Side-chain changes in a nanobody designed against a cyclophilin-like domain

The nanobody covers a surface of loops and neighbouring strands on a cyclophilin-like domain-containing protein from Pseudomonadota. The patch combines aromatic and proline side chains with lysines, small hydroxyl-bearing residues and an exposed stretch of strand backbone. All structures and effects described here come from comparing predicted models of the interface, and none is measured.

Target sequence: MQIAVKFDDQTIIAELEDNATSRDLLAQLPLTLSFEDYHATEKIAYPPRKLATSEAPDGYDPSVGTIAYYAPWGNIALFYKDFGYSKSLVNLGRIVSGLDALAKARTFKATVERVTD

Starting nanobody: DVQLVESGGGLVQAGGSLRLSCAASGFTFSDSFMYWGRQAPGKGREWVSGINWDGDLKAYASSVKGRFTISRDNAKNTLYLQMNNLKPEDTALYYCAKIVLVYVDGVWRRGSDYWGQGTQVTVSS

Folding the sequences together gives this model.
């Protein structure tokens, strides 16, 4: 399951985990979201509908390229630097291309859509 | 109209407990992401605790972890903060807040949060 995050002339491709939370994100796509930098470690955006977390672990330790959902705020997070273990962070998958473009951006508007074969 | 009304504050001795409530109206509470914050005299606002829409996943500031418990009752449209083992440094105006999403020119983004007026908690030594 792949998604594309498209902004300016850049495209970020990510591979999603097959879980209830990721499926709820896919069900809302396509979306145009505003991404903003958070703590110089990740870009965050807010999908309009809540994602299921009933089967999610208590937390997750994101790495460079992780895509995750922060349940208490309802945002997705695209990590471009390491961050420590975070309670209530749900793994959605990983970035497979476009990480450098993500890291260089500040606030940006992006279309997030499924990549179909 | 969104309304958030906090209650349950008061004067309590160190080591004591209080339970704060936030009555919510004017929006679909069960779809909302809520949090508690506080502001001590002469200091900026501090995030205290957050909770997802169904209450399963919670987060706490390090200064309150293990002593405070956030919860919600979606049937009663109410957010709670149980505060145990209170310390004088917990003295503050406590407010609940609602995260707001806006759709402007075809783009979803986070707008300005709604804040309640707050309830005062004073912890005497």
């Amino acid at each position: 399951m792949q998604i594309a995050v498209k902004f300016d002339d850049q495209t970020i491709i990510a591979e999603l985990e097959d879980n209830a939370t990721s499926r709820d994100l896919l069900a809302q796509l396509p979306l145009t979201l505003s991404f903003e930098d958070y703590h110089a470690t990740e870009k965050i955006a807010y999908p309009p509908r809540k994602l299921a977390t009933s089967e999610a672990p208590d937390g997750y330790d994101p790495s460079v390229g992780t895509i995750a959902y922060y349940a208490p705020w309802g945002n997705i997070a695209l990590f471009y630097k390491d961050f420590g273990y975070s309670k209530s962070l749900v793994n959605l998958g990983r970035i497979v291309s476009g990480l450098d473009a993500l890291a260089k951006a500040r606030t940006f508007k992006a279309t997030v859509e499924r990549v179909t074969d | 109209d969104v309304q958030l009304v906090e209650s349950g504050g008061g004067l309590v001795q160190a080591g004591g407990s209080l339970r704060l409530s936030c009555a919510a109206s004017g929006f679909t509470f069960s779809d909302s992401f809520m949090y508690w914050g506080r502001q001590a005299p002469g200091k900026g606002r501090e995030w205290v605790s957050g909770i997802n829409w169904d209450g399963d996943l919670k987060a706490y500031a390090s200064s309150v972890k293990g002593r405070f418990t956030i919860s919600r009752d979606n049937a009663k449209n109410t957010l709670y903060l149980q505060m145990n083992n209170l310390k004088p440094e917990d003295t503050a105006l406590y407010y609940c807040a609602k995260i707001v999403l806006v759709y402007v020119d075809g783009v979803w983004r986070r707008g300005s949060d709604y804040w309640g007026q707050g309830t005062q908690v004073t912890v005497s030594s």

In the starting model, binder Phe33 in CDR1 lies across target Lys50 and the loop from Ala71 to Gly74, while CDR2 reaches target Thr53 and Ser88. In CDR3, Val107 and Trp108 rest against the target strand from Thr32 to Ser34, with Trp108 making backbone hydrogen bonds to it. Each variant is compared with its parent, the best design up to that point, which is initially the starting nanobody.

With Leu57→Thr in CDR2, computed binding goes down sharply. The parent's leucine fits against target Thr53, Ala71 and Ser88, touching three separate loops. Threonine is shorter and more polar, and probably cannot fill that space. The variant has no reliably placed complex, so this explanation rests on the parent's contacts.

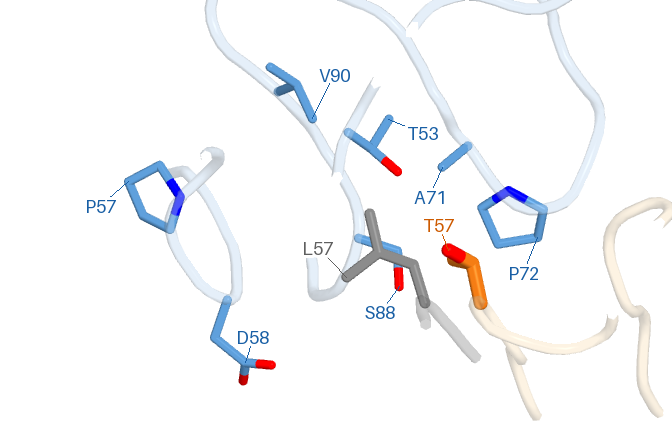
Leu57→Thr near target Thr53, Ala71 and Ser88, with the old side chain in gray, the new one in orange and target residues in blue. In every panel, a dashed line is a polar contact in that particular model; the discussion ignores those that don't recur across predictions.

Trp53→Asp, also in CDR2, is predicted to be strongly deleterious. The tryptophan lies against target Lys50, whose long aliphatic stem suits an aromatic face. Aspartate could in principle pair with the lysine's charge, but the model finds no convincing binding mode, which suggests that a negative charge does not replace the ring's broad contact.

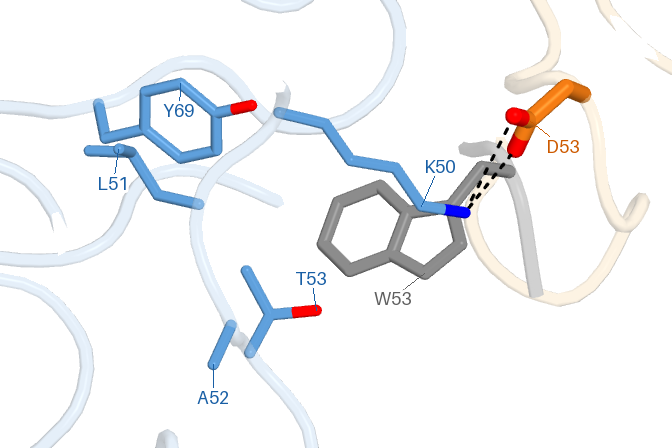
Trp53→Asp beside target Lys50, Leu51 and Thr53.

The CDR1 variant Asp31→Trp is expected to be a weaker binder. Aspartate forms a salt bridge with target Lys50, whereas tryptophan only grazes it. The lysine thus appears to favor different partners at different places, a ring at binder position 53 and a carboxylate at position 31.

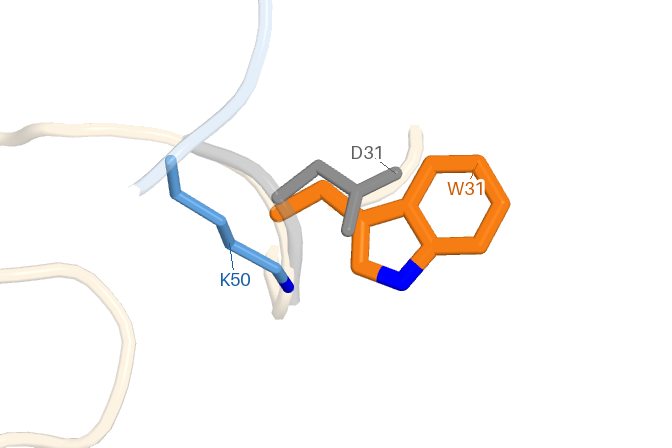
Asp31→Trp next to target Lys50.

Arg110→Asn in CDR3 is computed to be highly unfavorable. The arginine both rests against target Tyr46 and hydrogen bonds to it. Asparagine can also donate hydrogen bonds but probably lacks the reach, and the variant cannot be positioned on the target with confidence.

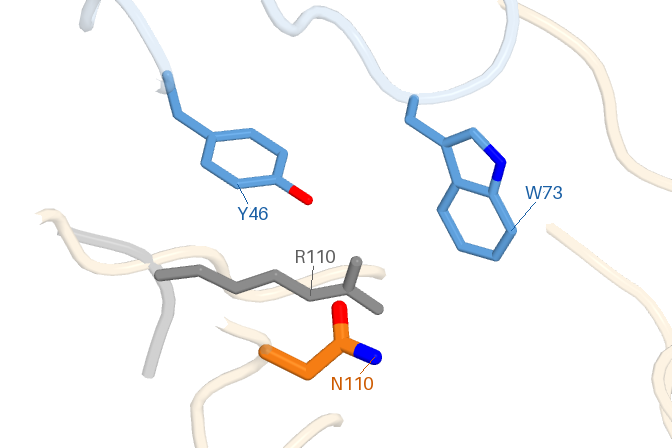
Arg110→Asn, overlaid on the parent's pose, with target Tyr46 and Trp73.

Computed binding falls steeply with Asn52→Arg in CDR2. The compact asparagine makes a hydrogen bond to target Thr53 and sits against Ala71. No dependable complex emerges with arginine, possibly because a long, charged side chain crowds a place where the two proteins already meet closely.

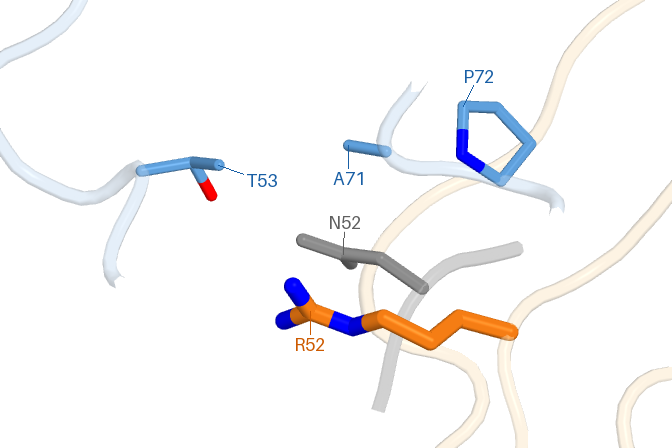
Asn52→Arg with target Thr53, Ala71 and Pro72.

Ile99→Pro, near the base of CDR3, is expected to give a much weaker binder. Isoleucine supplies a nonpolar surface for target Trp73. Proline shortens that surface, removes a backbone NH and restricts the chain, any of which could disturb the loop. How this variant would sit on the target is uncertain.

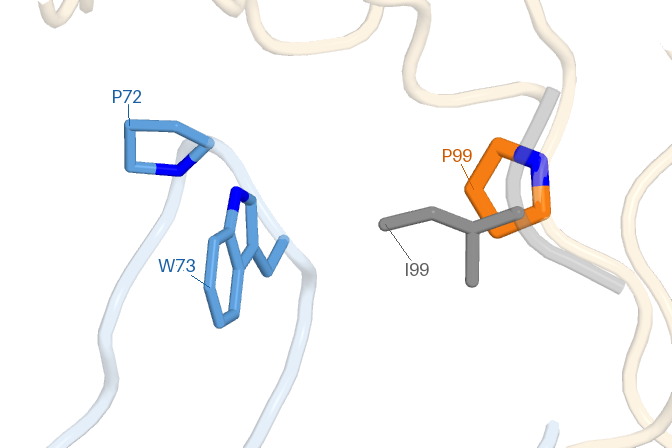
Ile99→Pro beside target Pro72 and Trp73.

Ile99→Leu is also predicted to be strongly deleterious, and it yields no trustworthy pose. Leucine has the same size and nonpolar character as isoleucine, so hydrophobicity alone seems insufficient next to target Trp73. Both replacements lack isoleucine's β-branch, which may set the local fit or the backbone shape, although the contacts cannot establish this.

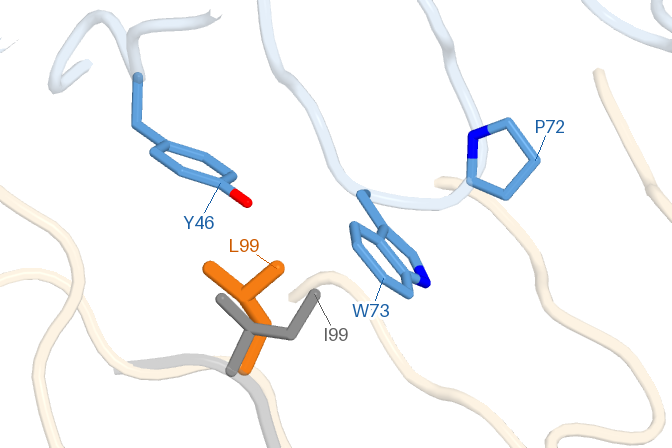
Ile99→Leu with target Tyr46, Pro72 and Trp73.

Gly50→Trp at the start of CDR2 lowers computed binding by a wide margin. The glycine makes only marginal contact with target Pro72, which might suggest room for a side chain. With tryptophan the model settles on no clear arrangement, and the ring is plausibly too bulky for the space.

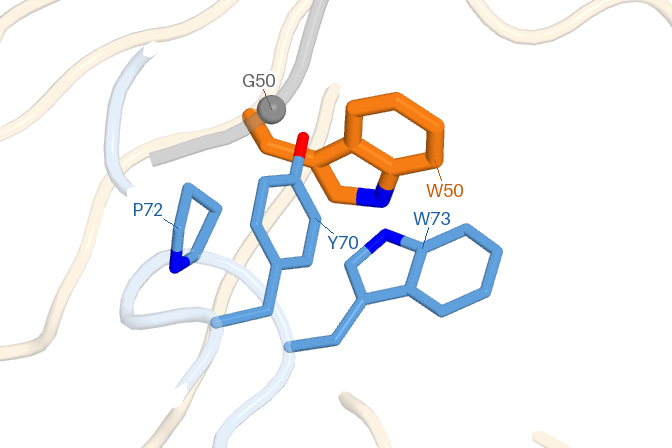
Gly50→Trp facing target Tyr70, Pro72 and Trp73.

Lys58→Asn in CDR2 is predicted to be beneficial. The lysine makes a backbone hydrogen bond to target Ser88. Asparagine keeps this bond and adds both backbone and side-chain hydrogen bonds to target Lys87. These probably account for the gain, perhaps helped by the removal of a positive charge near the target lysine. This variant becomes the parent.

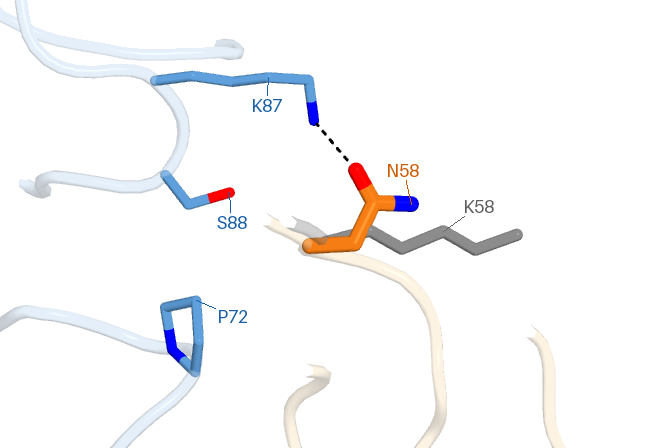
Lys58→Asn beside target Lys87 and Ser88.

On this background, Ile51→Asn in CDR2 is computed to be unfavorable. Either residue only brushes target Pro72, and the differences appear elsewhere. Binder Ser30 gains a backbone hydrogen bond to target Lys50 and binder Ala59 meets Pro72, but binder Asn58 loses its bonds to Lys87. Isoleucine here usually packs into the nanobody's own fold, so a polar replacement may shift CDR2.

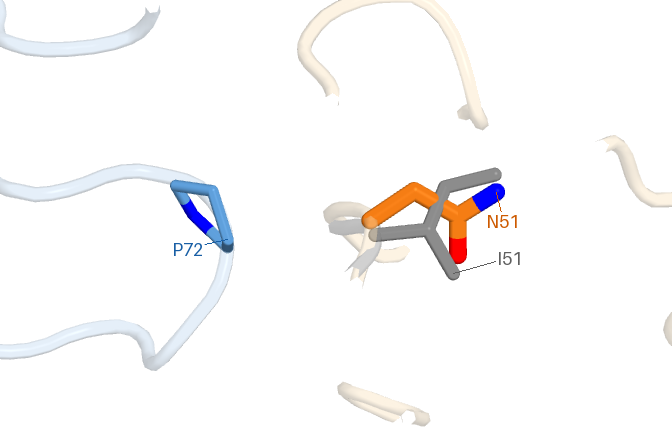
Ile51→Asn near target Pro72.

The Gly50→Met variant is expected to be a weaker binder than its parent. Methionine reaches target Tyr70, Pro72 and Trp73, where glycine hardly touches the surface, so the contacts alone do not explain the loss. Together with the tryptophan result, it suggests that bulk here hinders the close approach of the target loop.

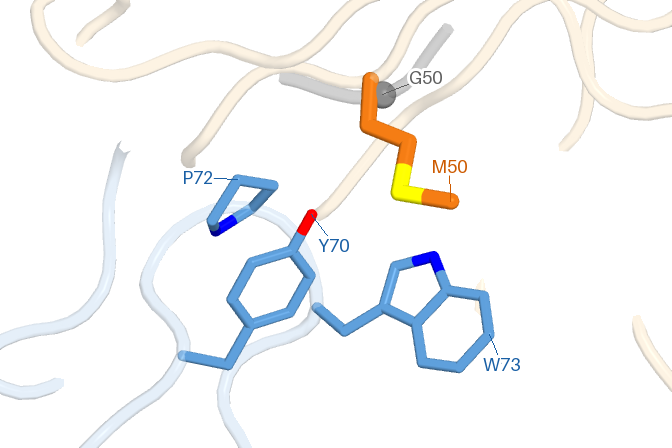
Gly50→Met with target Tyr70, Pro72 and Trp73.

With Asp56→Asn in CDR2, computed binding goes up. The aspartate hydrogen bonds to target Thr53, and the asparagine bonds to both the side chain and the backbone of that residue. An amide can donate as well as accept hydrogen bonds, which may suit this loop better than a carboxylate does. In addition, binder Trp53 gains a hydrogen bond to the backbone of target Leu51, and binder Asp31 settles against Lys50. The change is carried forward with Asn58.

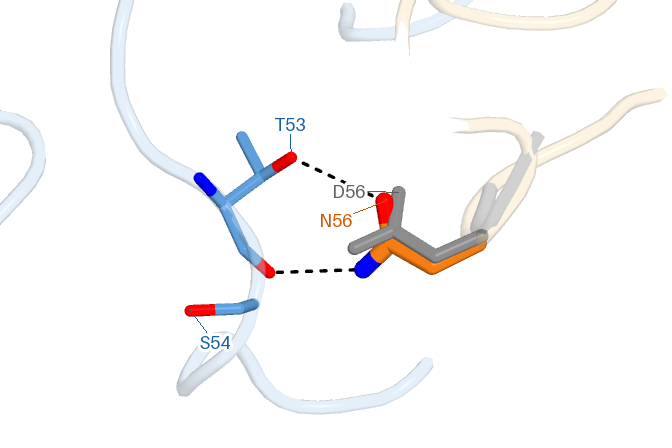
Asp56→Asn beside target Thr53 and Ser54.

The reversion Asn58→Lys is predicted to be deleterious in the new parent. The backbone hydrogen bond to target Ser88 survives, but the bonds to Lys87 disappear, and binder Asp31 loses its close packing with target Lys50. Asparagine is therefore preferred to lysine at position 58 with either aspartate or asparagine at position 56.

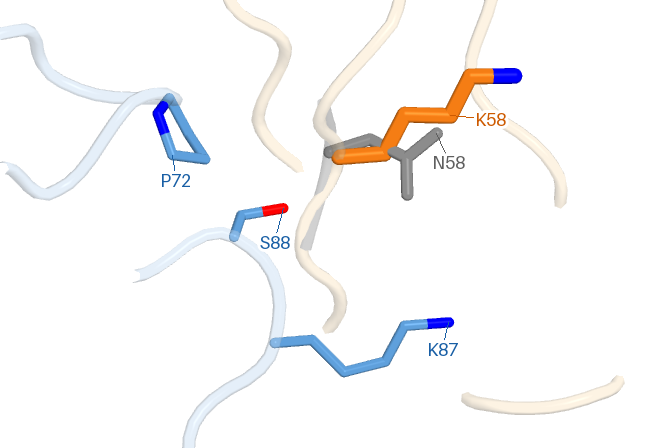
Asn58→Lys with target Pro72, Lys87 and Ser88.

Leu57→Asp is computed to be very unfavorable. In place of leucine's nonpolar contacts, aspartate hydrogen bonds to target Thr53 and Ser88 and touches Ala71 and Pro72, while binder Ala59 also gains contact with Pro72. However, binder Asn52 loses its bond to Thr53, and binder Phe33 and Asp31 lose their packing against Ala71 and Lys50, respectively. The new bonds probably fail to repay the cost of burying a charge and unsettling these neighbours.

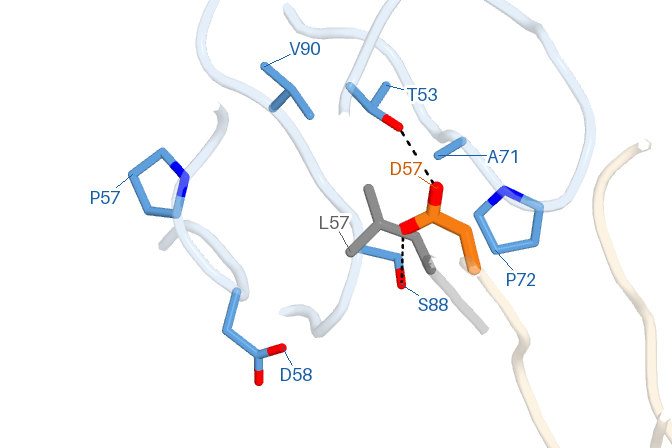
Leu57→Asp among target Thr53, Ala71, Pro72 and Ser88.

Leu57→Ser likewise brings a large drop in computed binding. Serine retains contact with target Ala71 but not with Thr53 or Ser88. Binder Phe33 and Asn52 no longer rest against Ala71, and binder Asp31 sits less closely on Lys50. Threonine, aspartate and serine are all smaller and more polar than leucine, which points to a need for nonpolar bulk here.

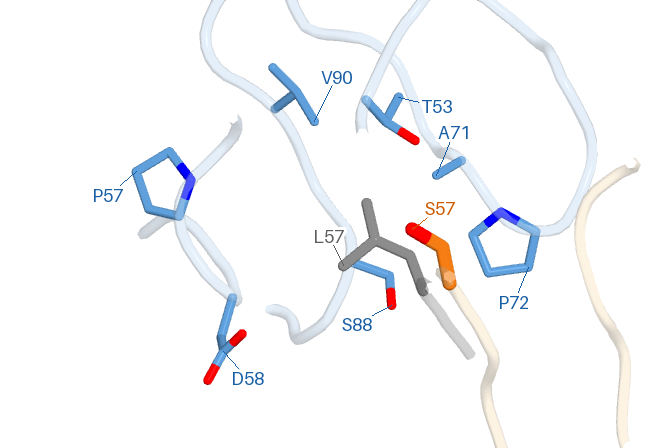
Leu57→Ser near target Thr53, Ala71 and Ser88.

Arg110→Ser is expected to make a far weaker binder. The small hydroxyl side chain is unlikely to reproduce arginine's packing and hydrogen bond with target Tyr46, and the complex is too uncertain to show what it does instead. As with asparagine, the loss could reflect length, charge or both.

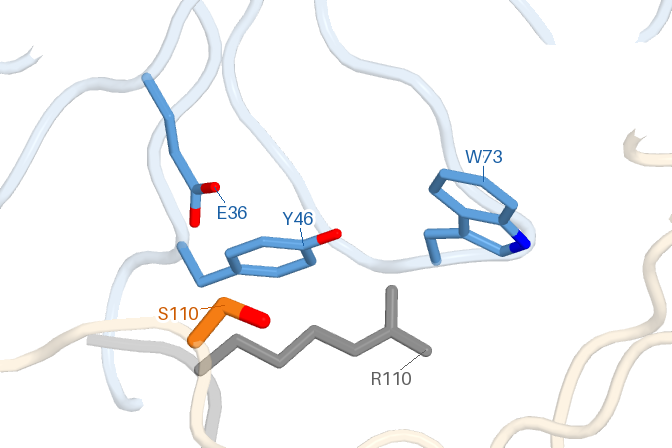
Arg110→Ser with target Glu36, Tyr46 and Trp73.

Asn52→Arg, now made in the parent carrying Asn56 and Asn58, is again predicted to be strongly deleterious. It gives up the asparagine that contacts target Thr53 and Ala71, and once more no reliable binding mode results. The nearby changes in CDR2 apparently do not make room for arginine.

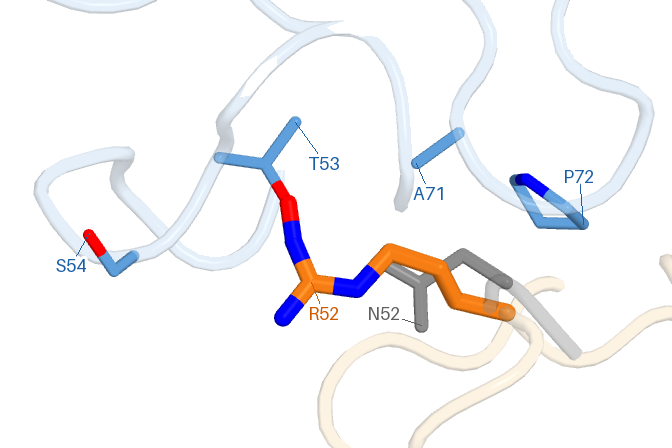
Asn52→Arg beside target Thr53, Ser54, Ala71 and Pro72.

For Leu101→Phe in CDR3, computed binding goes down. Both side chains lie against target Tyr46 and Pro48, and the one contact lost is the packing of binder Asp31 on target Lys50. The contacts offer little explanation, though the larger, rigid ring may alter how the nanobody sits.

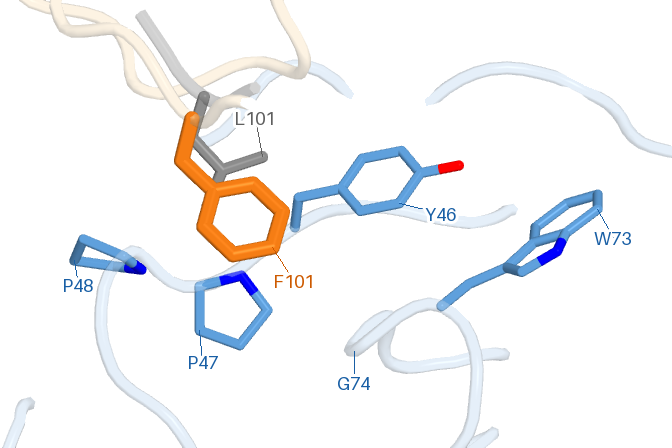
Leu101→Phe against target Tyr46, Pro47 and Pro48.

The best design overall carries Asp56→Asn/Lys58→Asn. It is expected to be a much stronger binder than the starting nanobody, and its interface is predicted with confidence.

Final nanobody: DVQLVESGGGLVQAGGSLRLSCAASGFTFSDSFMYWGRQAPGKGREWVSGINWDGNLNAYASSVKGRFTISRDNAKNTLYLQMNNLKPEDTALYYCAKIVLVYVDGVWRRGSDYWGQGTQVTVSS

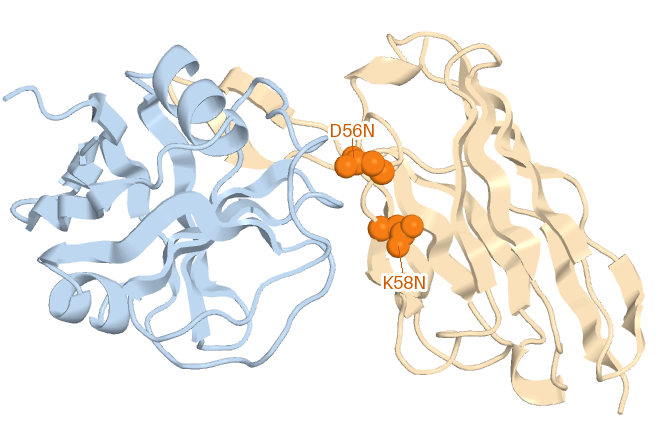
The whole final complex, with the target in pale blue, the binder in pale orange and the side chains of Asn56 and Asn58 as orange spheres.

Against this target, the predictions favor closely fitted nonpolar contacts bordered by hydrogen bonds. Binder position 57 wants a leucine-like side chain between target Thr53, Ala71 and Ser88, and position 99 prefers isoleucine, even over leucine, against Trp73. Target Tyr46 is best served by the long side chain of Arg110 and the aliphatic Leu101, and target Lys50 by the ring of Trp53 and the charge of Asp31. Binder Phe33, Val107 and Trp108 also make extensive contacts in the model, although their importance is untested by any variant.

Along CDR2, the predictions favor short, neutral amides, with Asn52 and Asn56 bonding to target Thr53 and Asn58 to Lys87 and Ser88. They disfavor bulky residues at position 50, arginine at 52, asparagine at 51, small polar residues at 57 and short ones at 110. Extra contacts at one position do not ensure better computed binding, and the favored changes are those that add hydrogen bonds while leaving the central packing in place.